Interviewer: The target is the replication termination protein from Priestia.
Target sequence: MGEHQGRSFMIKQRAMLKACLITMIETENLYGLEFRDFIREQYRDVGYRPNHSEIYKSLHELMEEGIVQQHKMKNPGKKLQEVVYYKIIDKNKADLYQKQIRVELERCDRLVHKTLATIAK
Starting binder: DDDDDADAFAGRTIPELILDLQTFGIVGDDEAFEKEFERFMKKAKKKAKSKKEFFRMLRRFIRAQLGEKLDDPDDIDFFINLLIKAVKAQ

Modelled complex:
């Protein structure tokens, strides 16, 4: 919970998207255009459908923050083809970001849960 | 207090932006797009009778190039404007 921040309890979509991207970069072998489809599939049941520009902006912020960097590498299994992908370059900063986002997400979860209980049907 | 979606990319040169867009995958990772872009820029600078006409020609060229990779008009417009701003900053 941010100090004195009773006005903005909900996490921004971009902050959540950045956390998702960090996790995906750590666990998946995805290229830039593949992030959108992967996220849209995982979040299909809640209707979260970021577009390519939102993902691009989020990746750029992570690069400016020193968490992510672009990397070129030969495609495994394909000769003479280079692949460009994103990589976590500062694991400590990435972990710190994820810890902060977890706290904020847990707060949002409690807010949503309490509100749903009030609206009972 | 929101981070606005203001142009945080304004400080990049055109080659830096092209490389970044190649990394994201919306332009080819060979030199085809960069060569086409340079060829177009030379032609458009010679043919355009005004800055307004030049940027209209440039927008049309970029839209044709990006439409092969992007299926959402809002995405296409975002990346067009990104490239346009980089050209204007030169």
């Amino acid at each position: 919970m941010g100090e004195h921040q009773g006005r903005s309890f909900m996490i921004k979509q971009r902050a959540m998207l950045k956390a998702c991207l960090i996790t995906m970069i750590e666990t998946e072998n995805l290229y830039g255009l593949e992030f959108r489809d992967f996220i849209r599939e995982q979040y299909r049941d809640v209707g979260y459908r970021p577009n390519h520009s939102e993902i691009y902006k989020s990746l750029h912020e992570l690069m400016e923050e020193g968490i992510v960097q672009q990397h070129k590498m030969k495609n495994p299994g394909k000769k003479l083809q280079e692949v460009v992908y994103y990589k976590i370059i500062d694991k400590n900063k990435a972990d710190l970001y994820q810890k902060q986002i977890r706290v904020e997400l847990e707060r949002c979860d409690r807010l949503v849960h309490k509100t749903l209980a009030t609206i009972a049907k | 207090d929101d981070d606005d979606d203001a142009d945080a990319f304004a400080g990049r040169t055109i080659p830096e932006l092209i490389l970044d867009l190649q990394t994201f995958g919306i332009v080819g990772d060979d030199e085809a797009f960069e060569k086409e872009f340079e060829r177009f820029m030379k032609k458009a600078k010679k043919k355009a009778k005004s800055k307004k006409e030049f940027f209209r020609m440039l927008r049309r060229f970029i839209r044709a190039q990006l439409g092969e990779k992007l299926d959402d008009p809002d995405d296409i417009d975002f990346f067009i404007n990104l490239l346009i701003k980089a050209v204007k900053a030169q």
Every structure and every binding effect discussed here is a computational prediction, not a measurement. The first edit is F24W, in the binder's helix 2. What does F24 touch?

Designer: It packs against the target's G32, L33, H52, I55, Y56, L59 and Y86, and its backbone hydrogen-bonds with the backbone of L33. The mutant is superior by the score, so W24 joins the baseline. W24 still packs on G32, I55, Y56 and L59 and keeps the L33 backbone bond, while adding a hydrogen bond to Y86. That bond is a likely reason: tryptophan's ring can form one and phenylalanine's cannot.

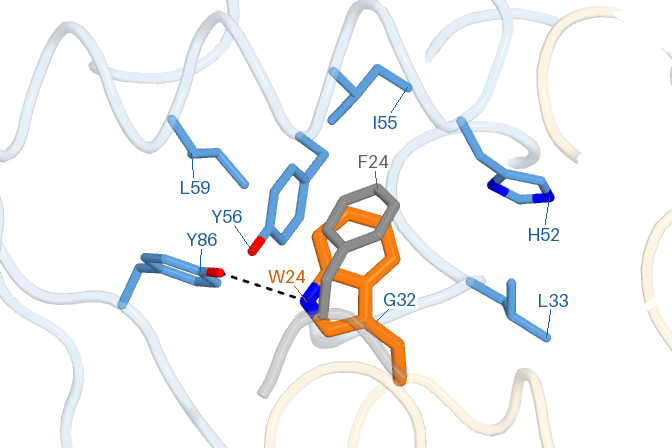
Binder edit F24W beside target residues G32, L33, H52, I55, Y56, L59 and Y86, with the old side chain in gray, the new one in orange and the target in blue. Throughout, dashed lines are the polar contacts of just the one model drawn; the discussion ignores those that don't recur across predictions.

Interviewer: Next is L19I, earlier in helix 2. What is the leucine's role?

Designer: L19 packs on the target's K72. The edit is predicted to be neutral, and the baseline keeps leucine. I19 still packs on K72, which fits a swap between two greasy side chains of equal size.

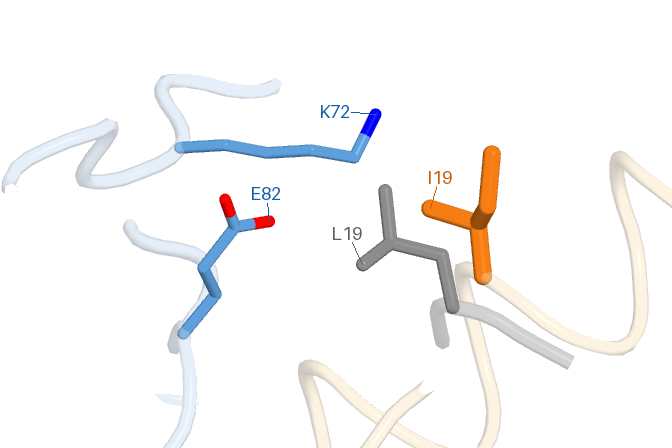
Binder edit L19I beside target residues K72 and E82.

Interviewer: Then A8R, in helix 1, puts a large positive side chain where there was a very small one.

Designer: A8 has only slight contact with the target's E64. Despite the new charge, predicted affinity is about the same, and A8 stays. R8 forms salt bridges with E61 and E64, but it also lies close to the target's R14. Repulsion between those like charges may offset the gain.

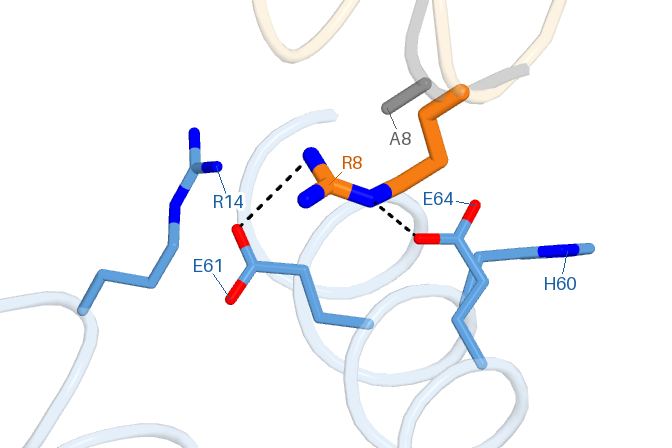
Binder edit A8R beside target residues R14, H60, E61 and E64.

Interviewer: The next mutant combines three edits: A8K, W24Y and D71E. What do the old residues do?

Designer: A8 has its slight contact with E64. W24 has the packing and hydrogen bonds already described, and D71, in a loop, forms a salt bridge with the target's R36. Together the edits are predicted to be neutral, so none is carried forward. K8 pairs with E61 but sits near R14, and E71 keeps the R36 salt bridge. Y24 packs on G32, L33, H52, I55, Y56 and L59, and hydrogen-bonds to H52. Tyrosine is also aromatic and polar, which may be why it can stand in here, though the three effects can't be separated.

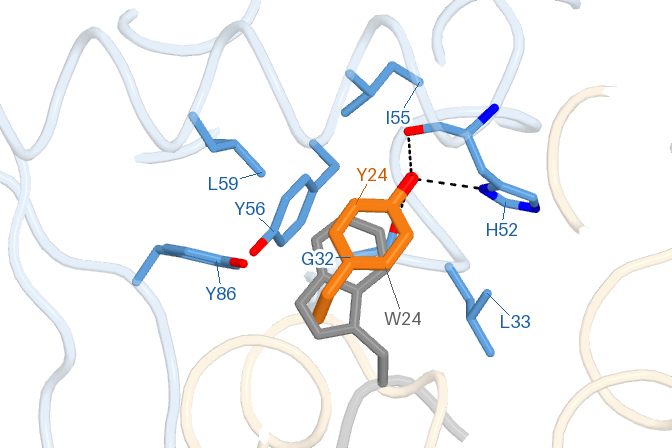
Binder edit W24Y, from the mutant that also carries A8K and D71E, beside target residues G32, L33, H52, I55, Y56, L59 and Y86.

Interviewer: What about R12Y, in the loop after helix 1?

Designer: In the baseline, R12 hydrogen-bonds to the target's H60. Replacing it makes no real difference to predicted affinity, and arginine stays. Y12 hydrogen-bonds to Q70 instead. One polar contact has been traded for another, which may be why the result is level.

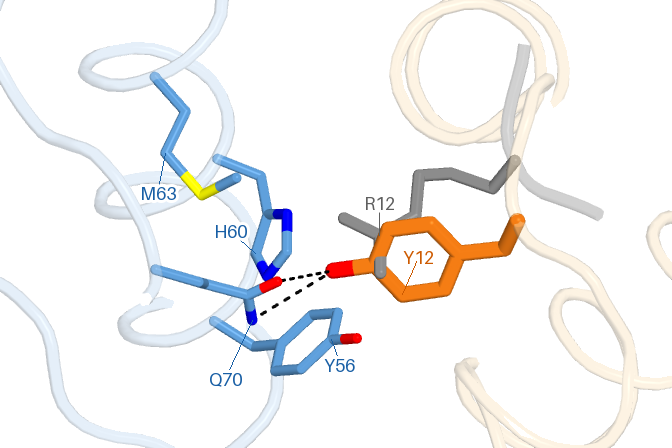
Binder edit R12Y beside target residues Y56, H60, M63 and Q70.

Interviewer: F78L is in helix 5, on a different part of the binder. What does the phenylalanine hold?

Designer: F78 packs on the target's S53, Y56 and K57. The edit is predicted to be deleterious, so F78 stays. L78 still packs on S53 and Y56 but no longer on K57. Leucine lacks the flat aromatic ring, and that loss of contact surface probably matters.

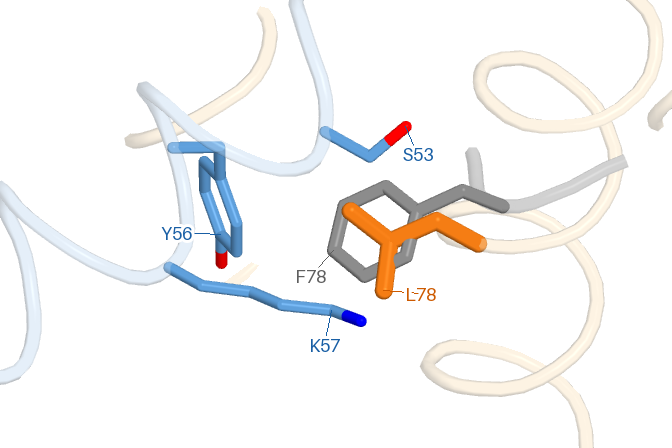
Binder edit F78L beside target residues S53, Y56 and K57.

Interviewer: Back to position 24, now with a charge: W24K.

Designer: W24 sits among G32, I55, Y56 and L59, with its hydrogen bond to Y86. Lysine there is expected to hurt badly, and the baseline is unchanged. The model no longer places the binder with any confidence, so there are no new contacts to read. A likely cause is that a charged side chain is poorly suited to a mostly greasy, aromatic pocket.

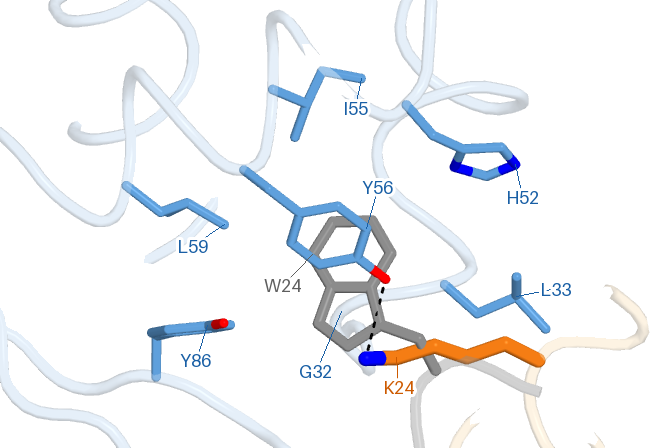
Binder edit W24K beside target residues G32, L33, H52, I55, Y56, L59 and Y86.

Interviewer: L70P places a proline in the loop before helix 5. Does L70 do much?

Designer: It packs on the target's H52 and nothing else. The mutant comes out level with the baseline, which keeps leucine. P70 has no lasting contact with the target, so the H52 contact probably contributes little. W24 also loses its hydrogen bonds to L33 and Y86 in this model, and the contacts don't explain why that carries no predicted cost.

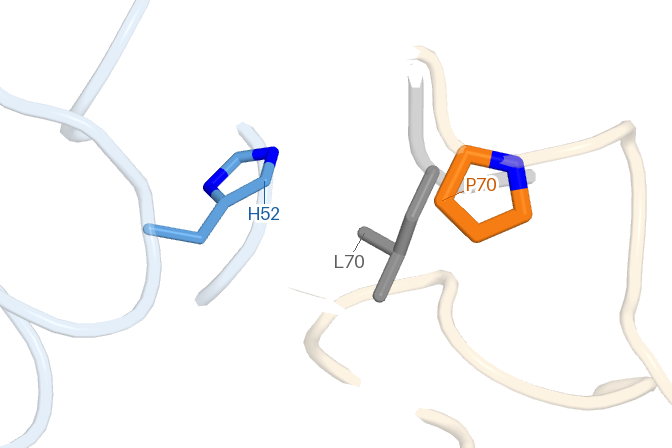
Binder edit L70P beside target residue H52.

Interviewer: And W24I, which keeps position 24 greasy but removes the ring?

Designer: The contacts at stake are the same: G32, I55, Y56, L59, L33's backbone and Y86. Predicted affinity is lower, so W24 remains. I24 packs only on F35 and Y56, and both hydrogen bonds are gone. Isoleucine is probably too small to fill the space, and its side chain cannot hydrogen-bond.

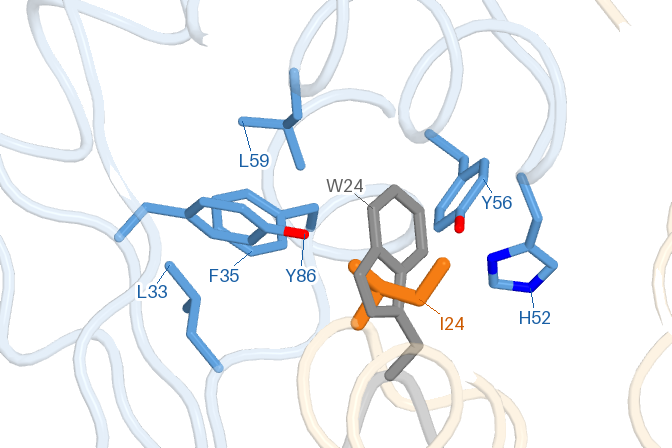
Binder edit W24I, with the old binder laid onto the new pose, beside target residues L33, F35, H52, Y56, L59 and Y86.

Interviewer: T23N is right next door in helix 2. What does the threonine touch?

Designer: T23 packs on the target's E82, V83 and V84, which lie in a strand. Asparagine is predicted to be beneficial, and N23 enters the baseline. Its side chain hydrogen-bonds to the backbone of E82 and V84 while still packing on V83 and V84. Its own backbone also bonds with that of L33. The amide side chain is well suited to bonding with exposed strand backbone, which likely accounts for much of the gain.

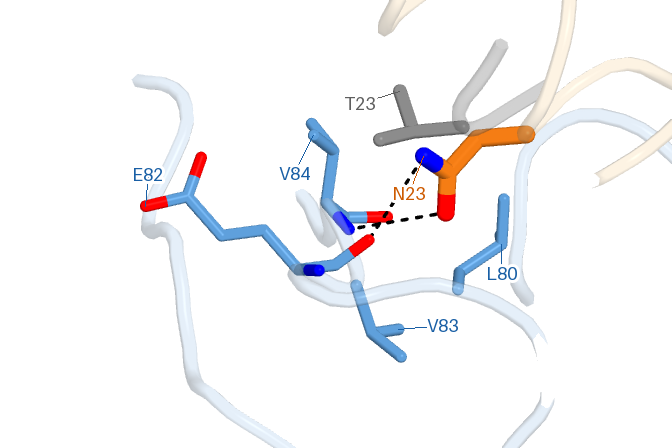
Binder edit T23N beside target residues L80, E82, V83 and V84.

Interviewer: The next mutant has E16K and N23L in helix 2, plus D29Q in the loop that follows. What do they replace?

Designer: E16 grazes K72, N23 has the strand contacts just described, and D29 has no lasting contact. The trio is inferior by the score, and the baseline stands. K16 touches nothing steadily. L23 packs on K72, E82, V83 and V84, but its side chain cannot make asparagine's hydrogen bonds. Q29 gains a bond to the backbone of E82. The lost bonds at 23 are a plausible cause, but the whole pose shifts and the edits can't be untangled.

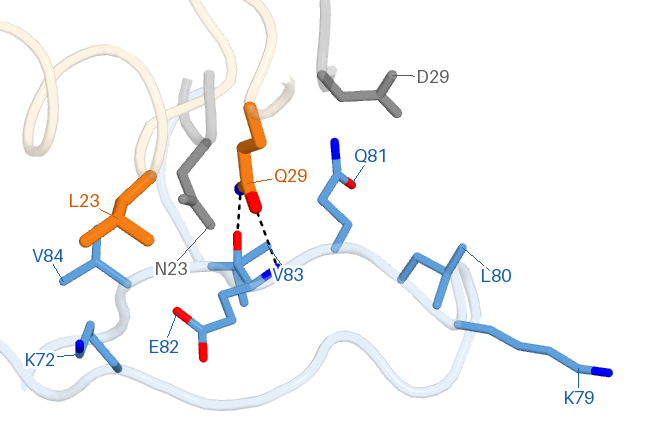
Binder edits N23L and D29Q, from the mutant that also carries E16K, beside target residues K72, K79, L80, Q81, E82, V83 and V84.

Interviewer: Another trio: D5E and A8L in helix 1, and F54Y in helix 4.

Designer: D5 forms a salt bridge with R14 but lies near the like-charged E61. A8 lightly touches H60 and E64, and F54 has no steady contact. As a set, the edits are expected to help, and all three join the baseline. E5 now forms salt bridges with both R14 and K57, and L8 packs on H60, E61 and E64. Y54 still touches nothing. Longer side chains reaching more of the target may explain the gain, but no single edit can claim it.

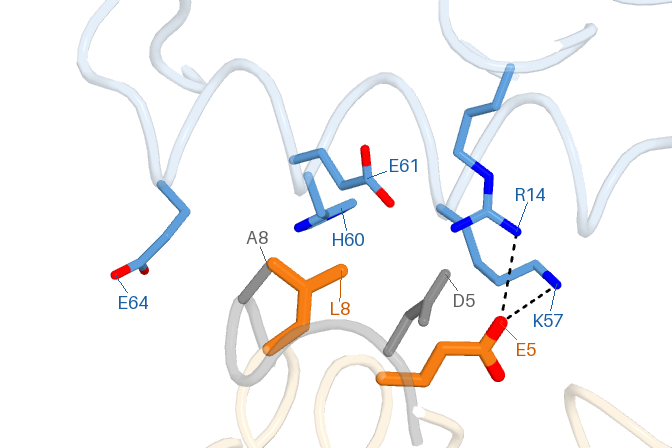
Binder edits D5E and A8L, from the mutant that also carries F54Y, beside target residues R14, K57, H60, E61 and E64.

Interviewer: Now N23D, L70M and F79L together. What is at risk?

Designer: N23's bonds to the strand backbone, L70's faint touch on H52, and the packing of F79, in helix 5, on H52, S53 and Y56. The combination is predicted to be strongly deleterious, and the baseline is kept. No reliable binding arrangement emerges, so the new contacts can't be read. D23 would bring a negative charge near the target's E82, which may contribute, but the blame can't be divided among the three.

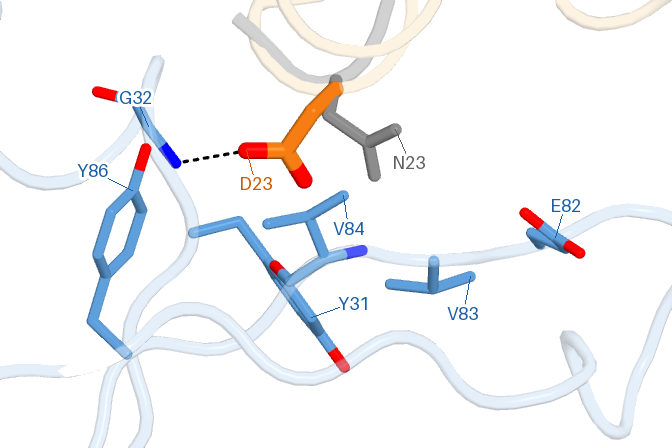
Binder edit N23D, from the mutant that also carries L70M and F79L, beside target residues Y31, G32, E82, V83, V84 and Y86.

Interviewer: D20Q, in helix 2, swaps an acid for a neutral amide. What does D20 do?

Designer: It hydrogen-bonds to the target's Y56 and Q70 and packs on Y56. Predicted affinity is much lower with glutamine, so D20 stays. Q20 keeps both hydrogen bonds but loses the packing, while neighboring N23 loses its bonds to L33 and to the backbone of E82. The longer, uncharged side chain may disturb this stretch of helix, though the contacts don't fully explain so large a drop.

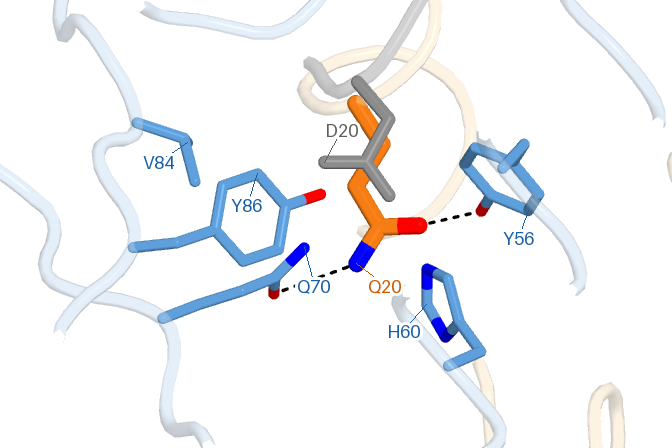
Binder edit D20Q beside target residues Y56, H60, Q70, V84 and Y86.

Interviewer: E16D keeps the charge but shortens the side chain. Does E16 have a partner?

Designer: Not a steady one in the current baseline. The edit is predicted to be neutral, and glutamate stays. D16 does form a salt bridge with K72, yet no gain follows. Perhaps the pairing is too exposed to water to add much.

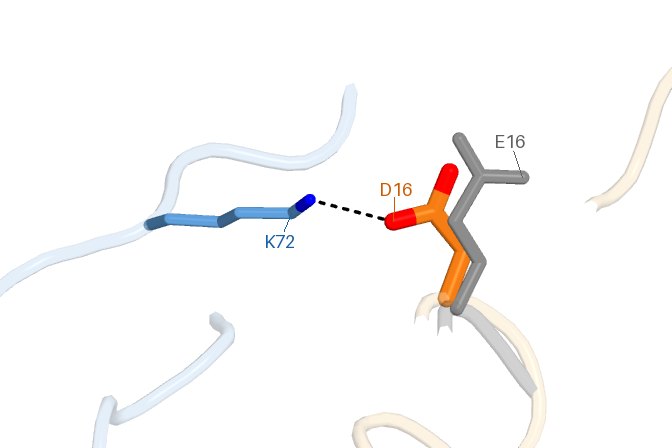
Binder edit E16D beside target residue K72.

Interviewer: And F55Y, in helix 4?

Designer: F55 has no steady contact with the target. By the score, the mutant and the baseline are about equal, and F55 is kept. Y55 makes no contact either, so an even result is unsurprising.

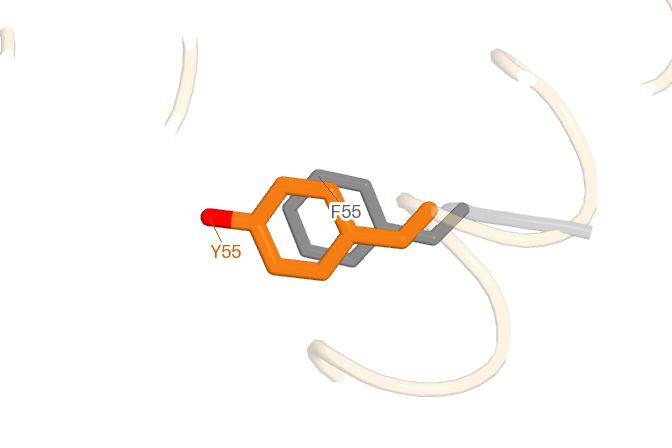
Binder edit F55Y, with no target residue close enough to be drawn.

Interviewer: L19I comes up again, now on the updated baseline. Is leucine doing more here?

Designer: Yes, it packs on K72, E82 and V84. Even so, the swap is again expected to neither help nor hurt, and leucine stays. I19 packs only on E82. The two side chains are equally greasy, and the lost contacts are probably minor ones.

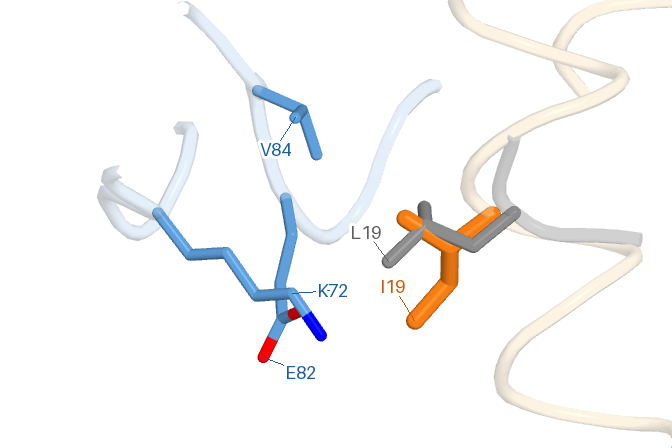
Binder edit L19I on the updated baseline, beside target residues K72, E82 and V84.

Interviewer: Next, L8N, W24T and F78S in one mutant. What do those three hold?

Designer: L8 packs on H60, E61 and E64, and F78 on S53, Y56 and K57. W24 packs on G32, F35, H52, I55, Y56, L59 and Y86, with a hydrogen bond to Y86. Together the edits are predicted to be severely deleterious, and the baseline is untouched. The model finds no dependable pose. Three greasy contacts become small polar ones at once, a likely cause, though the shares can't be assigned.

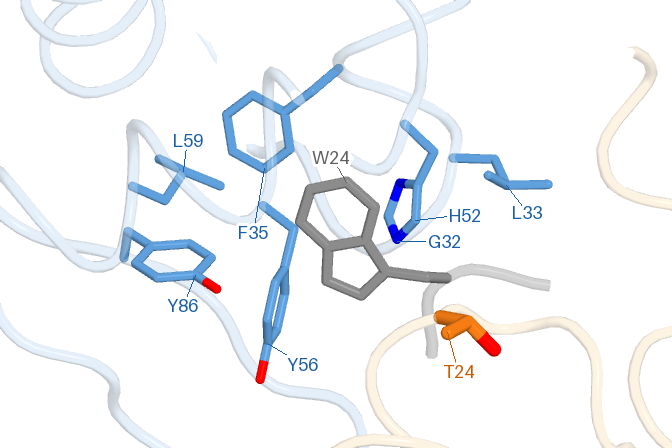
Binder edit W24T, from the mutant that also carries L8N and F78S, beside target residues G32, L33, F35, H52, Y56, L59 and Y86.

Interviewer: W24F restores the original residue at 24, with the other accepted edits in place.

Designer: So the same broad packing and the Y86 hydrogen bond are at stake. The mutant is inferior by the score, and tryptophan stays. F24 packs on G32, H52, Y56 and Y86, but loses F35, I55, L59 and the hydrogen bond. The smaller ring, unable to make that bond, probably explains the drop, in line with the first comparison at this position.

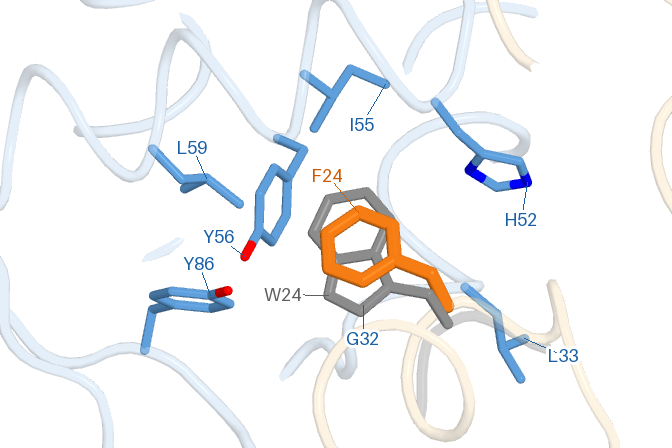
Binder edit W24F beside target residues G32, L33, H52, I55, Y56, L59 and Y86.

Interviewer: Which design ends up ahead?

Designer: The one carrying D5E, A8L, T23N, F24W and F54Y. Its predicted affinity is far higher than the starting design's, and its modelled interface is confident. Whether it binds in reality is unknown.
Final binder: DDDDEADLFAGRTIPELILDLQNWGIVGDDEAFEKEFERFMKKAKKKAKSKKEYFRMLRRFIRAQLGEKLDDPDDIDFFINLLIKAVKAQ

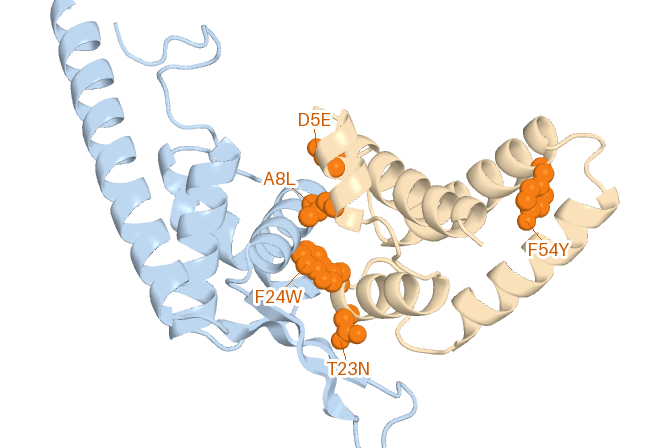
The whole final complex, with the target in pale blue, the binder in pale orange and the side chains that differ from the start as orange spheres.

Interviewer: So what does this target want from a binder?

Designer: The predictions favor a large aromatic at position 24, set among G32, I55, Y56 and L59 and able to hydrogen-bond. Tryptophan beats phenylalanine in both comparisons. Tyrosine looks tolerable, though it was only seen alongside other edits. Isoleucine is worse and lysine far worse.

At 23, they favor asparagine, which bonds to the strand backbone at E82 and V84. Leucine and aspartate appear only in losing combinations, so the case against them is weaker. At 20, aspartate beside Y56 and Q70 is worth keeping, since glutamine costs a great deal. At 78, phenylalanine against S53, Y56 and K57 is favored over leucine.

In helix 1, an acid at 5 facing R14 and K57 and a greasy residue at 8 look favorable, but glutamate and leucine arrived together, along with F54Y. Positive charge at 8 gains nothing overall, even with E61 and E64 nearby.

Positions 12, 16, 19, 55 and 70 tolerate the single swaps seen here. Above all, avoid putting a charge at 24 or stripping several greasy contacts at once. And a new salt bridge alone is no promise of higher predicted affinity.